Side-chain edits to a nanobody against an Lrp/AsnC family regulator

The target was an Lrp/AsnC family transcriptional regulator from Roseobacteraceae: MTCVFVQIRCKPGTTYRVAEAIVLRELHSELYSTSGEWDLLCKLYIPEGADVGKYINDNLLDITGIERTLTTPTFKAF

The starting nanobody, numbered sequentially rather than by an antibody scheme, was: QVQLVESGGGLVQAGDSLRLACAASGITDSILFWGWFRQAPGKEREYIARIGVYSGRTYYADSVKGRYTISRDNAKNTAYLQMNSLKPEDTANYYCAAISLDGGHHIKGNYNYWGQGTQVTVSS

This is the structural model for those sequences.
């Protein structure tokens, strides 16, 4: 499994509705509310062999309220 | 921080109804879900109901499905558990809990805030 971090920018007023949708879908291992340019930080695990970009697109990006994301894959833990 | 306080517990007879309330105080804007749990003496804690603040979607354990109804009043930052057709087996300490993004991260499967519980005793 590949660990990735996704920063999420939401339409104004939709952040907690988006967060609820993420939790309902059980997409995250951890979910944070953040300040500044991004509204949420989502840690999740991508199944072995899956394309990271396609997985995020198929499972996350159809949630109403998401404006943009930035995905940061990781390669190994220290 | 969020503090949760349950109320509405007590002693009732089999077949009676009871309504529990859970009031949240503190930074309540980031609550996503309300949950109800119960624990009978000597038993493991049982997850019995959940409601989404924004979606209104509910979950019920089979042990209470059809008899219990979870609801919320977002204006009052309060969740409710309506318990009908109560049985002696429903005797337990009832806890409300919340999933919230306030004060840190949310780990999948965990409720970050818990009330102290309210006792429900159902006599035959």
């Amino acid at each position: 499994m590949t660990c990735v971090f996704v920063q999420i920018r939401c339409k104004p007023g939709t952040t907690y509705r988006v967060a609820e949708a993420i939790v309902l879908r059980e997409l995250h291992s951890e979910l944070y509310s953040t300040s500044g340019e991004w509204d949420l930080l989502c840690k999740l695990y991508i199944p072995e062999g899956a394309d990271v970009g396609k997985y995020i697109n198929d499972n996350l990006l159809d949630i109403t309220g998401i404006e943009r994301t930035l995905t940061t894959p990781t390669f190994k833990a220290f | 921080q969020v503090q949760l306080v349950e109320s509405g517990g007590g002693l009732v007879q089999a077949g009676d109804s009871l309504r529990l309330a859970c009031a949240a105080s503190g930074i309540t804007d980031s609550i996503l879900f309300w949950g109800w749990f119960r624990q009978a003496p000597g038993k493991e804690r049982e997850y019995i109901a959940r409601i989404g603040v924004y979606s209104g979607r509910t979950y019920y354990a089979d042990s209470v499905k059809g008899r219990y109804t979870i609801s919320r009043d977002n204006a009052k930052n309060t969740a409710y558990l309506q318990m009908n057709s109560l049985k002696p087996e429903d005797t337990a300490n009832y806890y409300c809990a919340a999933i919230s993004l306030d004060g840190g991260h949310h780990i999948k499967g965990n409720y970050n805030y818990w009330g102290q519980g309210t006792q429900v005793t159902v006599s035959s």

Every structure here was computed, and every statement about binding rests on a prediction of the interface, not on a measurement.

The first mutant, S30R+R57K+L101Y+K108R, was predicted to bind far worse than the starting design, which remained the current lead. In CDR1, R30 added a hydrogen bond to target Y16. In CDR3, Y101 extended the leucine's contacts with target Y16 and L31 to Y32, S33 and L40. K57 and R108 kept their predecessors' partners, while binder H106 stopped packing against target H28. These contacts did not explain so large a drop: touching more of the target was no guarantee of improvement.

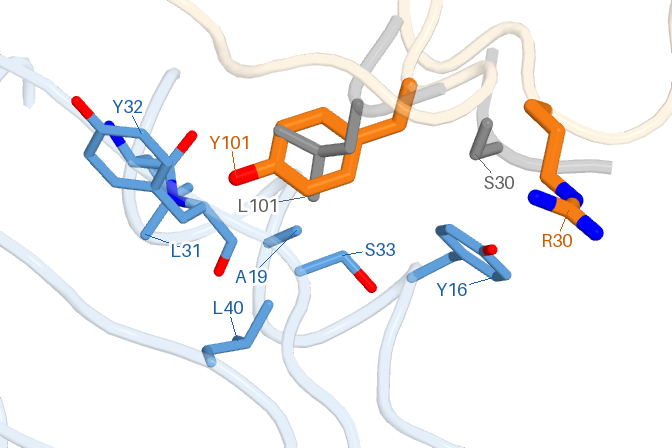
L101Y and S30R are shown near target Y16, L31 and Y32, with old side chains gray, new ones orange and target residues blue. These views use one predicted model apiece and draw its polar contacts as dashes; the text follows the consensus of the predictions, so the two can differ.

F33G+Y54A was also predicted to bind far worse, and could not be placed reliably on the target. Both original rings had rested on one target helix, F33 of CDR1 against E20, V23 and L24, and Y54 of CDR2 against Y16, R17 and E20. Glycine and alanine probably left too little side chain to cover that surface.

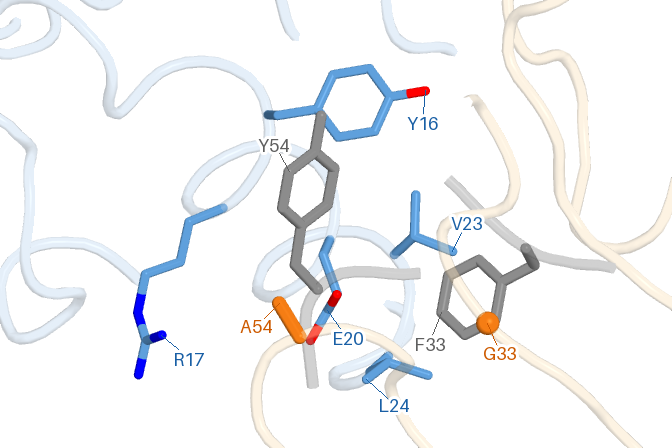
Y54A and F33G are shown with target Y16, R17, E20, V23 and L24.

F33H alone gave far worse predicted binding, again without a trustworthy structure. Histidine retains a flat ring but is smaller and more polar than phenylalanine. This isolated edit suggested that target V23 and L24 needed a substantial hydrophobic partner, and that aromaticity was not enough.

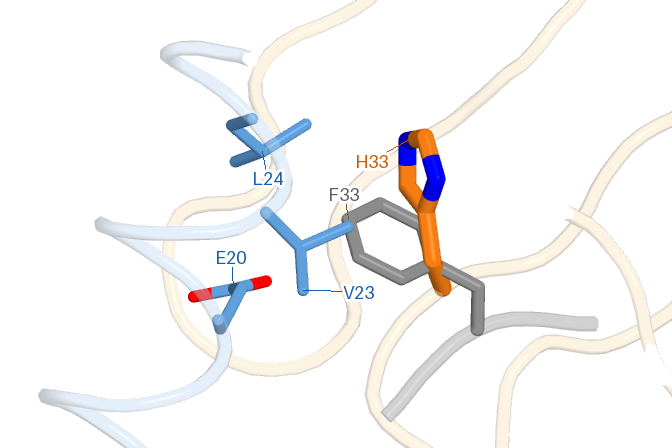
F33H is shown with target E20, V23 and L24.

With L32N+F33D+Y54E+K108T, predicted binding was far worse and the binding geometry uncertain. Binder L32 had covered target Y16 and A19, and K108 had lain along target E26, H28 and S29. The edits stripped hydrophobic surface and put two acids where rings had touched target E20, so charge repulsion may have contributed.

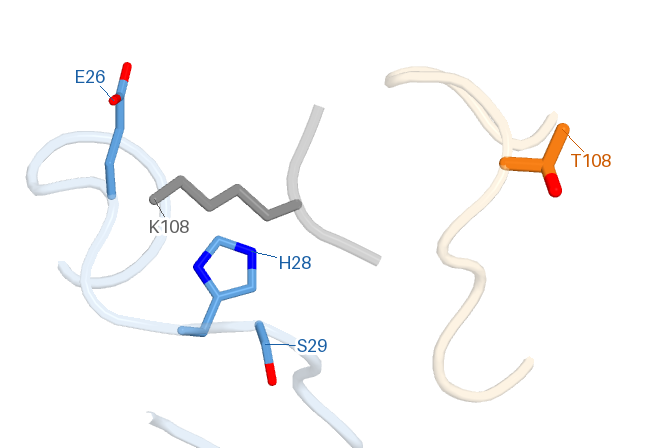
K108T is shown near target E26, H28 and S29, with the mutant laid onto the earlier design's pose.

D29E+N110L was predicted to bind better and became the current lead. The new side chains did little directly: E29 only grazed target Y16, as aspartate had, and L110 brushed target V23. Elsewhere, binder L32 and I99 gained packing on V23, and the hydrogen bond to target H28 passed from binder H106 to H105. The benefit may have come from this resettling of the loops.

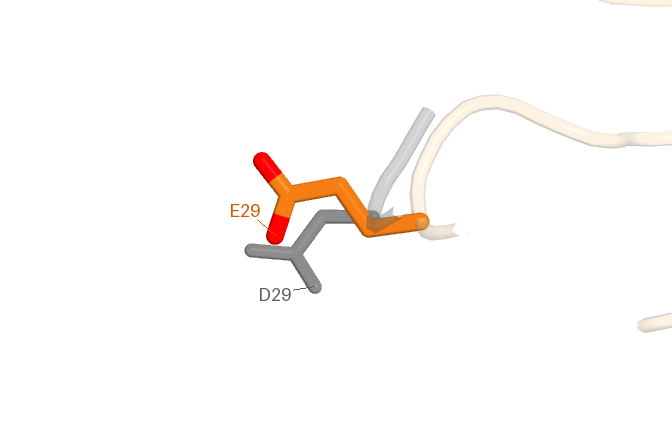
D29E is shown, with no target residue close enough to be drawn.

R57D+H105I+I107L+G109D was predicted to bind better still, and all four edits passed into the current lead. In CDR3, I105 gave up histidine's hydrogen bond to target H28 and packed against V23, a plausible hydrophobic match. Positions 105 and 107 kept their backbone hydrogen bonds to target L31 and S29, pairing with that strand as in a β-sheet. D57 touched target L24 as arginine had, and D109 made no lasting contact. No single edit could be credited.

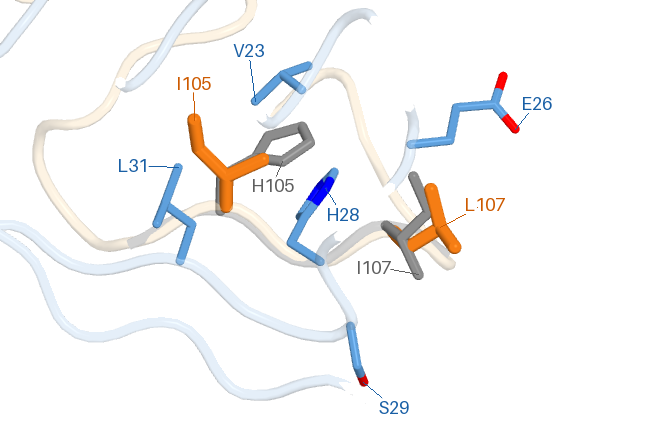
H105I and I107L are shown with target V23, E26, H28, S29 and L31.

The mutant E29D+Y54R+I105H+L107F was predicted to bind far worse than this lead. H105 recovered its hydrogen bond to target H28 but abandoned V23. R54 lost the tyrosine's packing on target R17 and E20, D29 loosened its contact with target Y16, and F107 kept the leucine's partners. Lost packing was a likely cause, though the edits could not be separated.

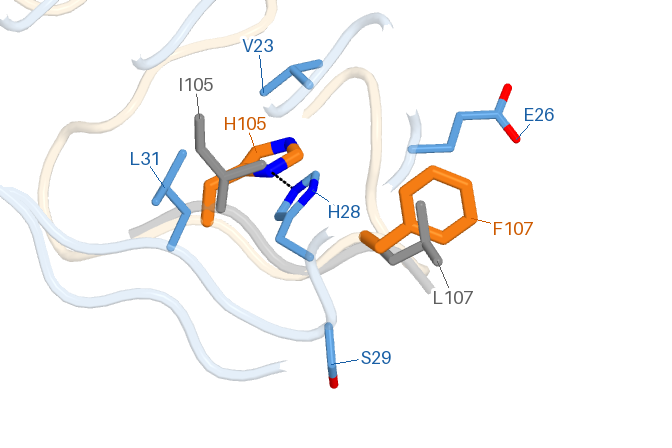
I105H and L107F are shown with target V23, E26, H28, S29 and L31.

Predicted binding was worse for R50M+Y54W, both in CDR2. Position 50 hardly reached target L24 with either side chain. W54 still lay against target Y16 and R17 but no longer packed on E20, and binder V53 lost its backbone hydrogen bond to E20. The larger ring may have nudged the loop out of place.

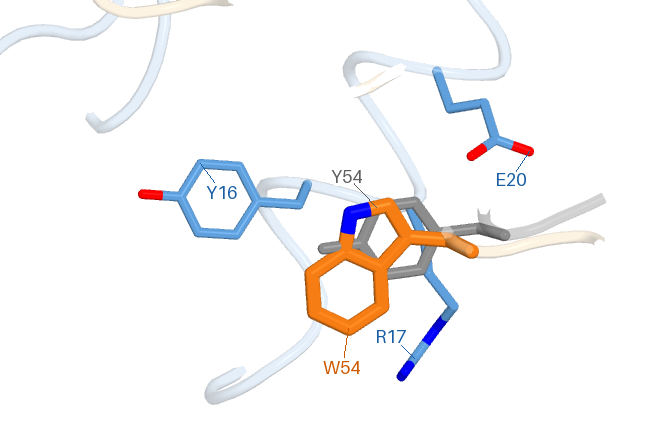
Y54W is shown with target Y16, R17 and E20.

The single edit G52K was predicted to bind far worse and yielded no dependable complex. Binder G52 had only skimmed target E20, so lysine might have seemed a route to a salt bridge. More likely, the loop had no room for it, or needed a backbone conformation that glycine adopts easily.

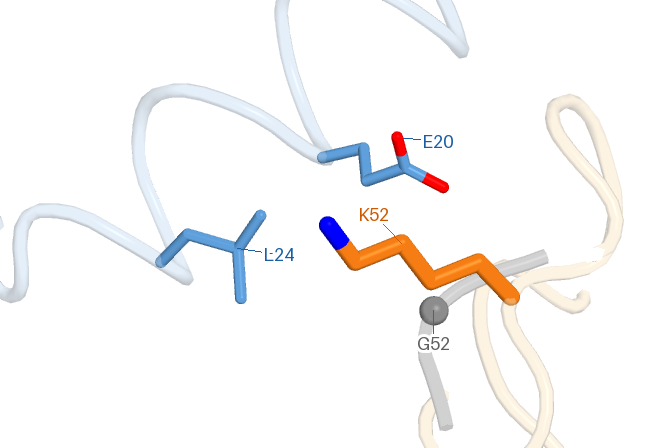
G52K is shown with target E20 and L24.

L32M+F33L+I105L+L110F kept all four positions hydrophobic and was predicted to bind worse. M32 lost target Y16, and L33 held only L24 of the phenylalanine's three partners. L105 shifted from target V23 to L31, and binder I99 also left V23, although F110 now packed there. Side-chain shape apparently mattered as well as hydrophobicity.

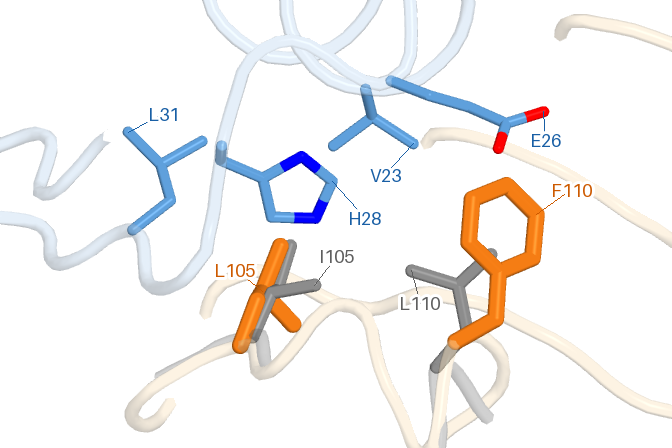
I105L and L110F are shown with target V23, E26, H28 and L31.

L110N, which restored the starting residue in CDR3, was predicted to bind better and became the current lead. Leucine had made only glancing contact with target V23 and H28, whereas asparagine hydrogen-bonded to H28. A small polar group evidently suited this spot. The result also cautioned against crediting N110L for the earlier gain, although the surrounding loop had since changed.

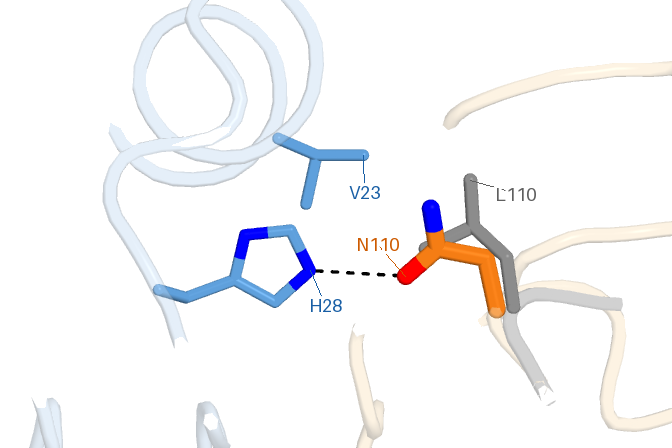
L110N is shown with target V23 and H28.

For V53K+Y54T+L101I+G104H, the prediction was worse binding. H104 added hydrogen bonds to target E30 and Y32, and T54 added one to E20. However, T54 no longer covered target Y16, K53 lost the backbone bond to E20, and I101 fell short of target A19 and L40, which leucine had reached. The new polar contacts seemingly failed to repay these losses.

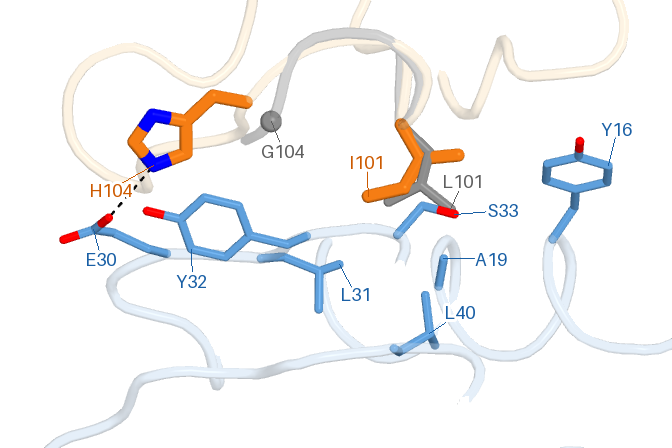
L101I and G104H are shown with target Y16, A19, E30, Y32 and L40.

I105T+L107M was likewise predicted to bind worse. Both backbone bonds to the target strand survived, but T105 lost target V23, M107 stopped packing on S29, and binder L101 lost target L40. Backbone pairing therefore seemed to need support from well-fitting side chains.

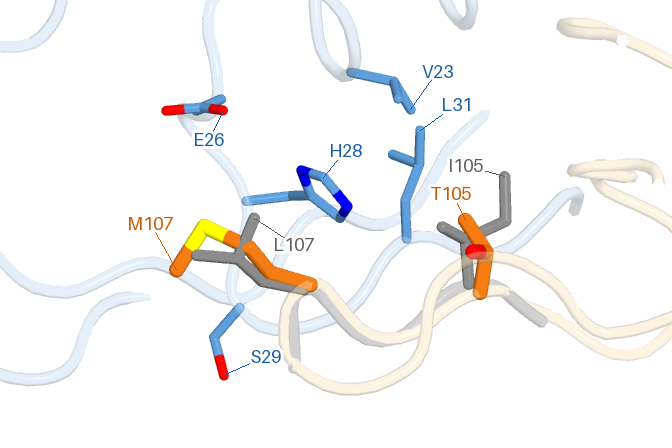
L107M and I105T are shown with target V23, E26, H28, S29 and L31.

G52I+Y54R was predicted to bind far worse. R54 formed a salt bridge with target E20, but the tyrosine's packing disappeared, along with the hydrogen bonds to E20 from binder V53 and S55. I52 scarcely touched target L24. One charge pair appeared a poor substitute for that network, and, as with G52K, replacing the glycine may have distorted CDR2.

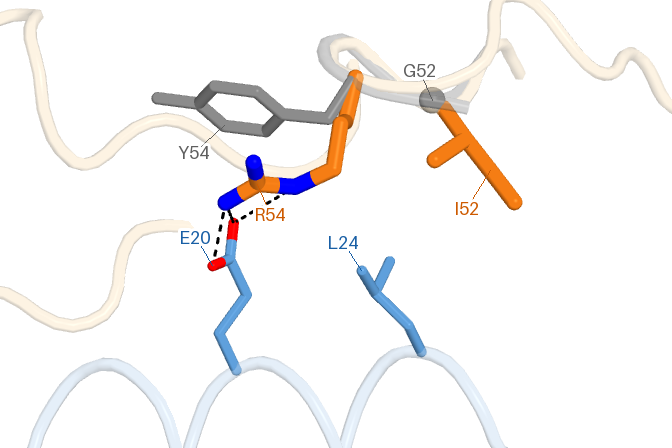
Y54R and G52I are shown with target E20 and L24, with the old binder laid onto the new pose.

S55D left predicted binding about the same, and the current lead kept serine. D55 retained the backbone hydrogen bond to target E20, while the hydroxyl's bond gave way to packing and a close approach of like charges. That tolerance suggested the backbone mattered more here than the side chain.

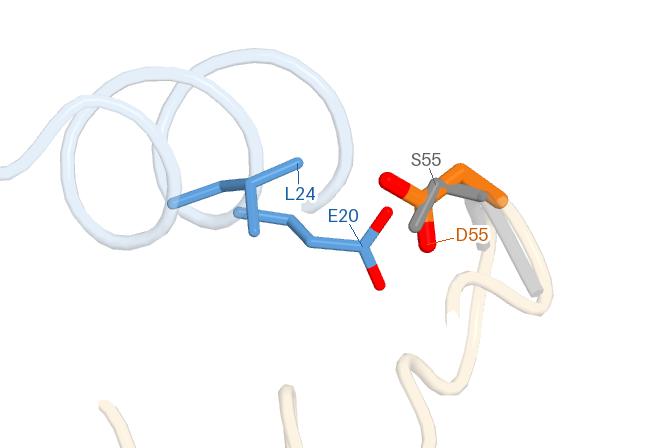
S55D is shown with target E20 and L24.

E29R+F33N was predicted to bind worse. R29 retained only a faint contact with target Y16. N33 lost target V23 and merely brushed E20 and L24, and binder D57 also came away from L24. This agreed with the other replacements of F33, though the edit at position 29 may have shared the blame.

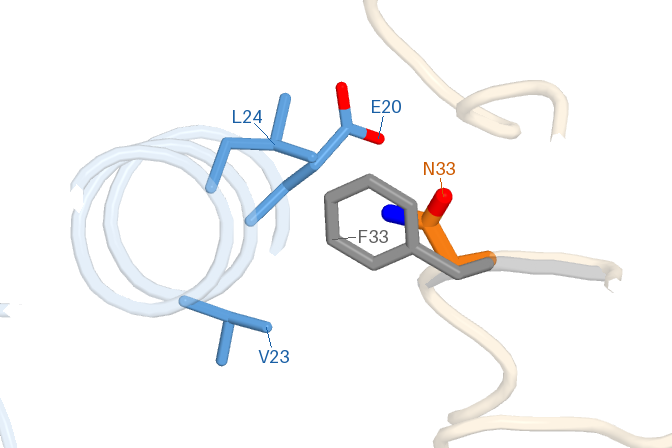
F33N is shown with target E20, V23 and L24.

Far worse binding was predicted for L32K+Y54K+I99R+I105Y, whose placement on the target was unreliable. Three positive charges replaced side chains that had packed on the target helix, including I99 against V23, and a bulky tyrosine replaced the other isoleucine touching V23. Burying charges on this largely nonpolar surface would probably be costly.

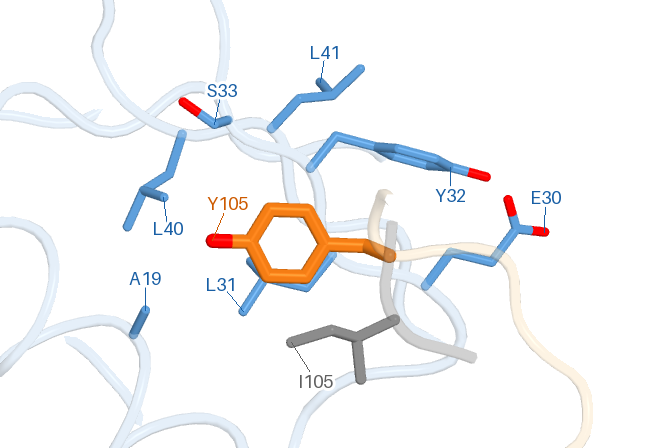
I105Y is shown near target A19, E30, L31, Y32 and L40, with the mutant laid onto the earlier design's pose.

L107I made essentially no difference to predicted binding, so leucine stayed. Isoleucine made the same contacts with target E26, H28 and S29, including the backbone pairing. The two isomers appeared interchangeable here, suggesting that I107L had contributed little to the earlier improvement.

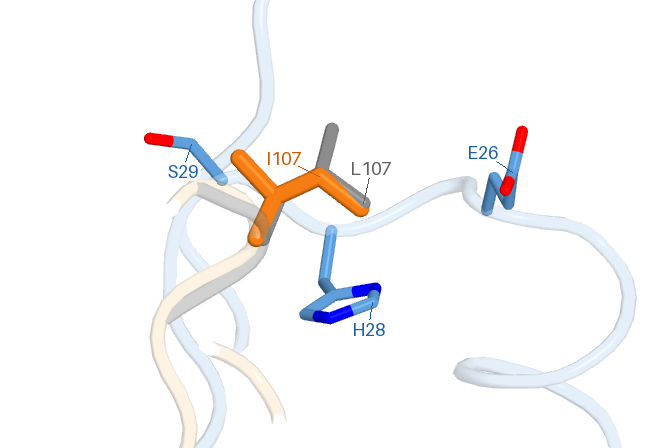
L107I is shown with target E26, H28 and S29.

The best design overall carried D29E+R57D+H105I+I107L+G109D. It had a confidently modelled interface and was predicted to bind far better than the start. Its sequence was: QVQLVESGGGLVQAGDSLRLACAASGITESILFWGWFRQAPGKEREYIARIGVYSGDTYYADSVKGRYTISRDNAKNTAYLQMNSLKPEDTANYYCAAISLDGGIHLKDNYNYWGQGTQVTVSS

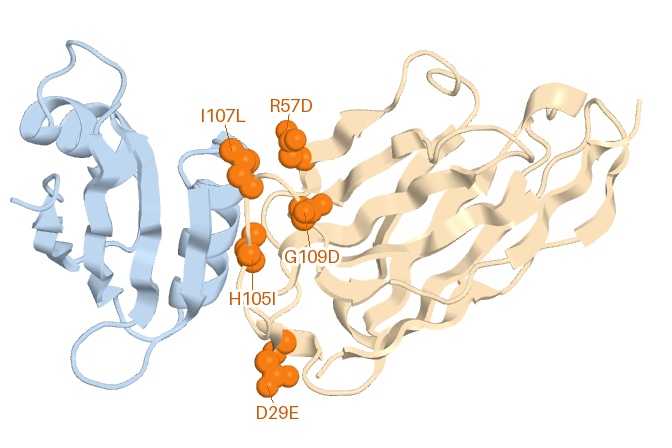
The whole final complex is shown with the target pale blue, the binder pale orange and the side chains that differ from the start as orange spheres.

Against this target, the predictions favored a binder that covered the helix from Y16 to L24 with hydrophobic side chains and paired its CDR3 backbone with the strand at S29 and L31. Single edits gave the clearest evidence: phenylalanine at binder position 33 over target V23 and L24, glycine at 52, asparagine at 110 to hydrogen-bond with target H28, and either leucine or isoleucine at 107. Combined edits pointed less firmly to binder L32, Y54, I99, L101 and I105 for packing, with the CDR2 backbone at 53 to 55 holding target E20.

The predictions disfavored small or polar replacements for binder F33, bulky residues at 52, and charges in place of the packing side chains. They also argued against trading a fitted hydrophobic contact for an extra hydrogen bond or salt bridge.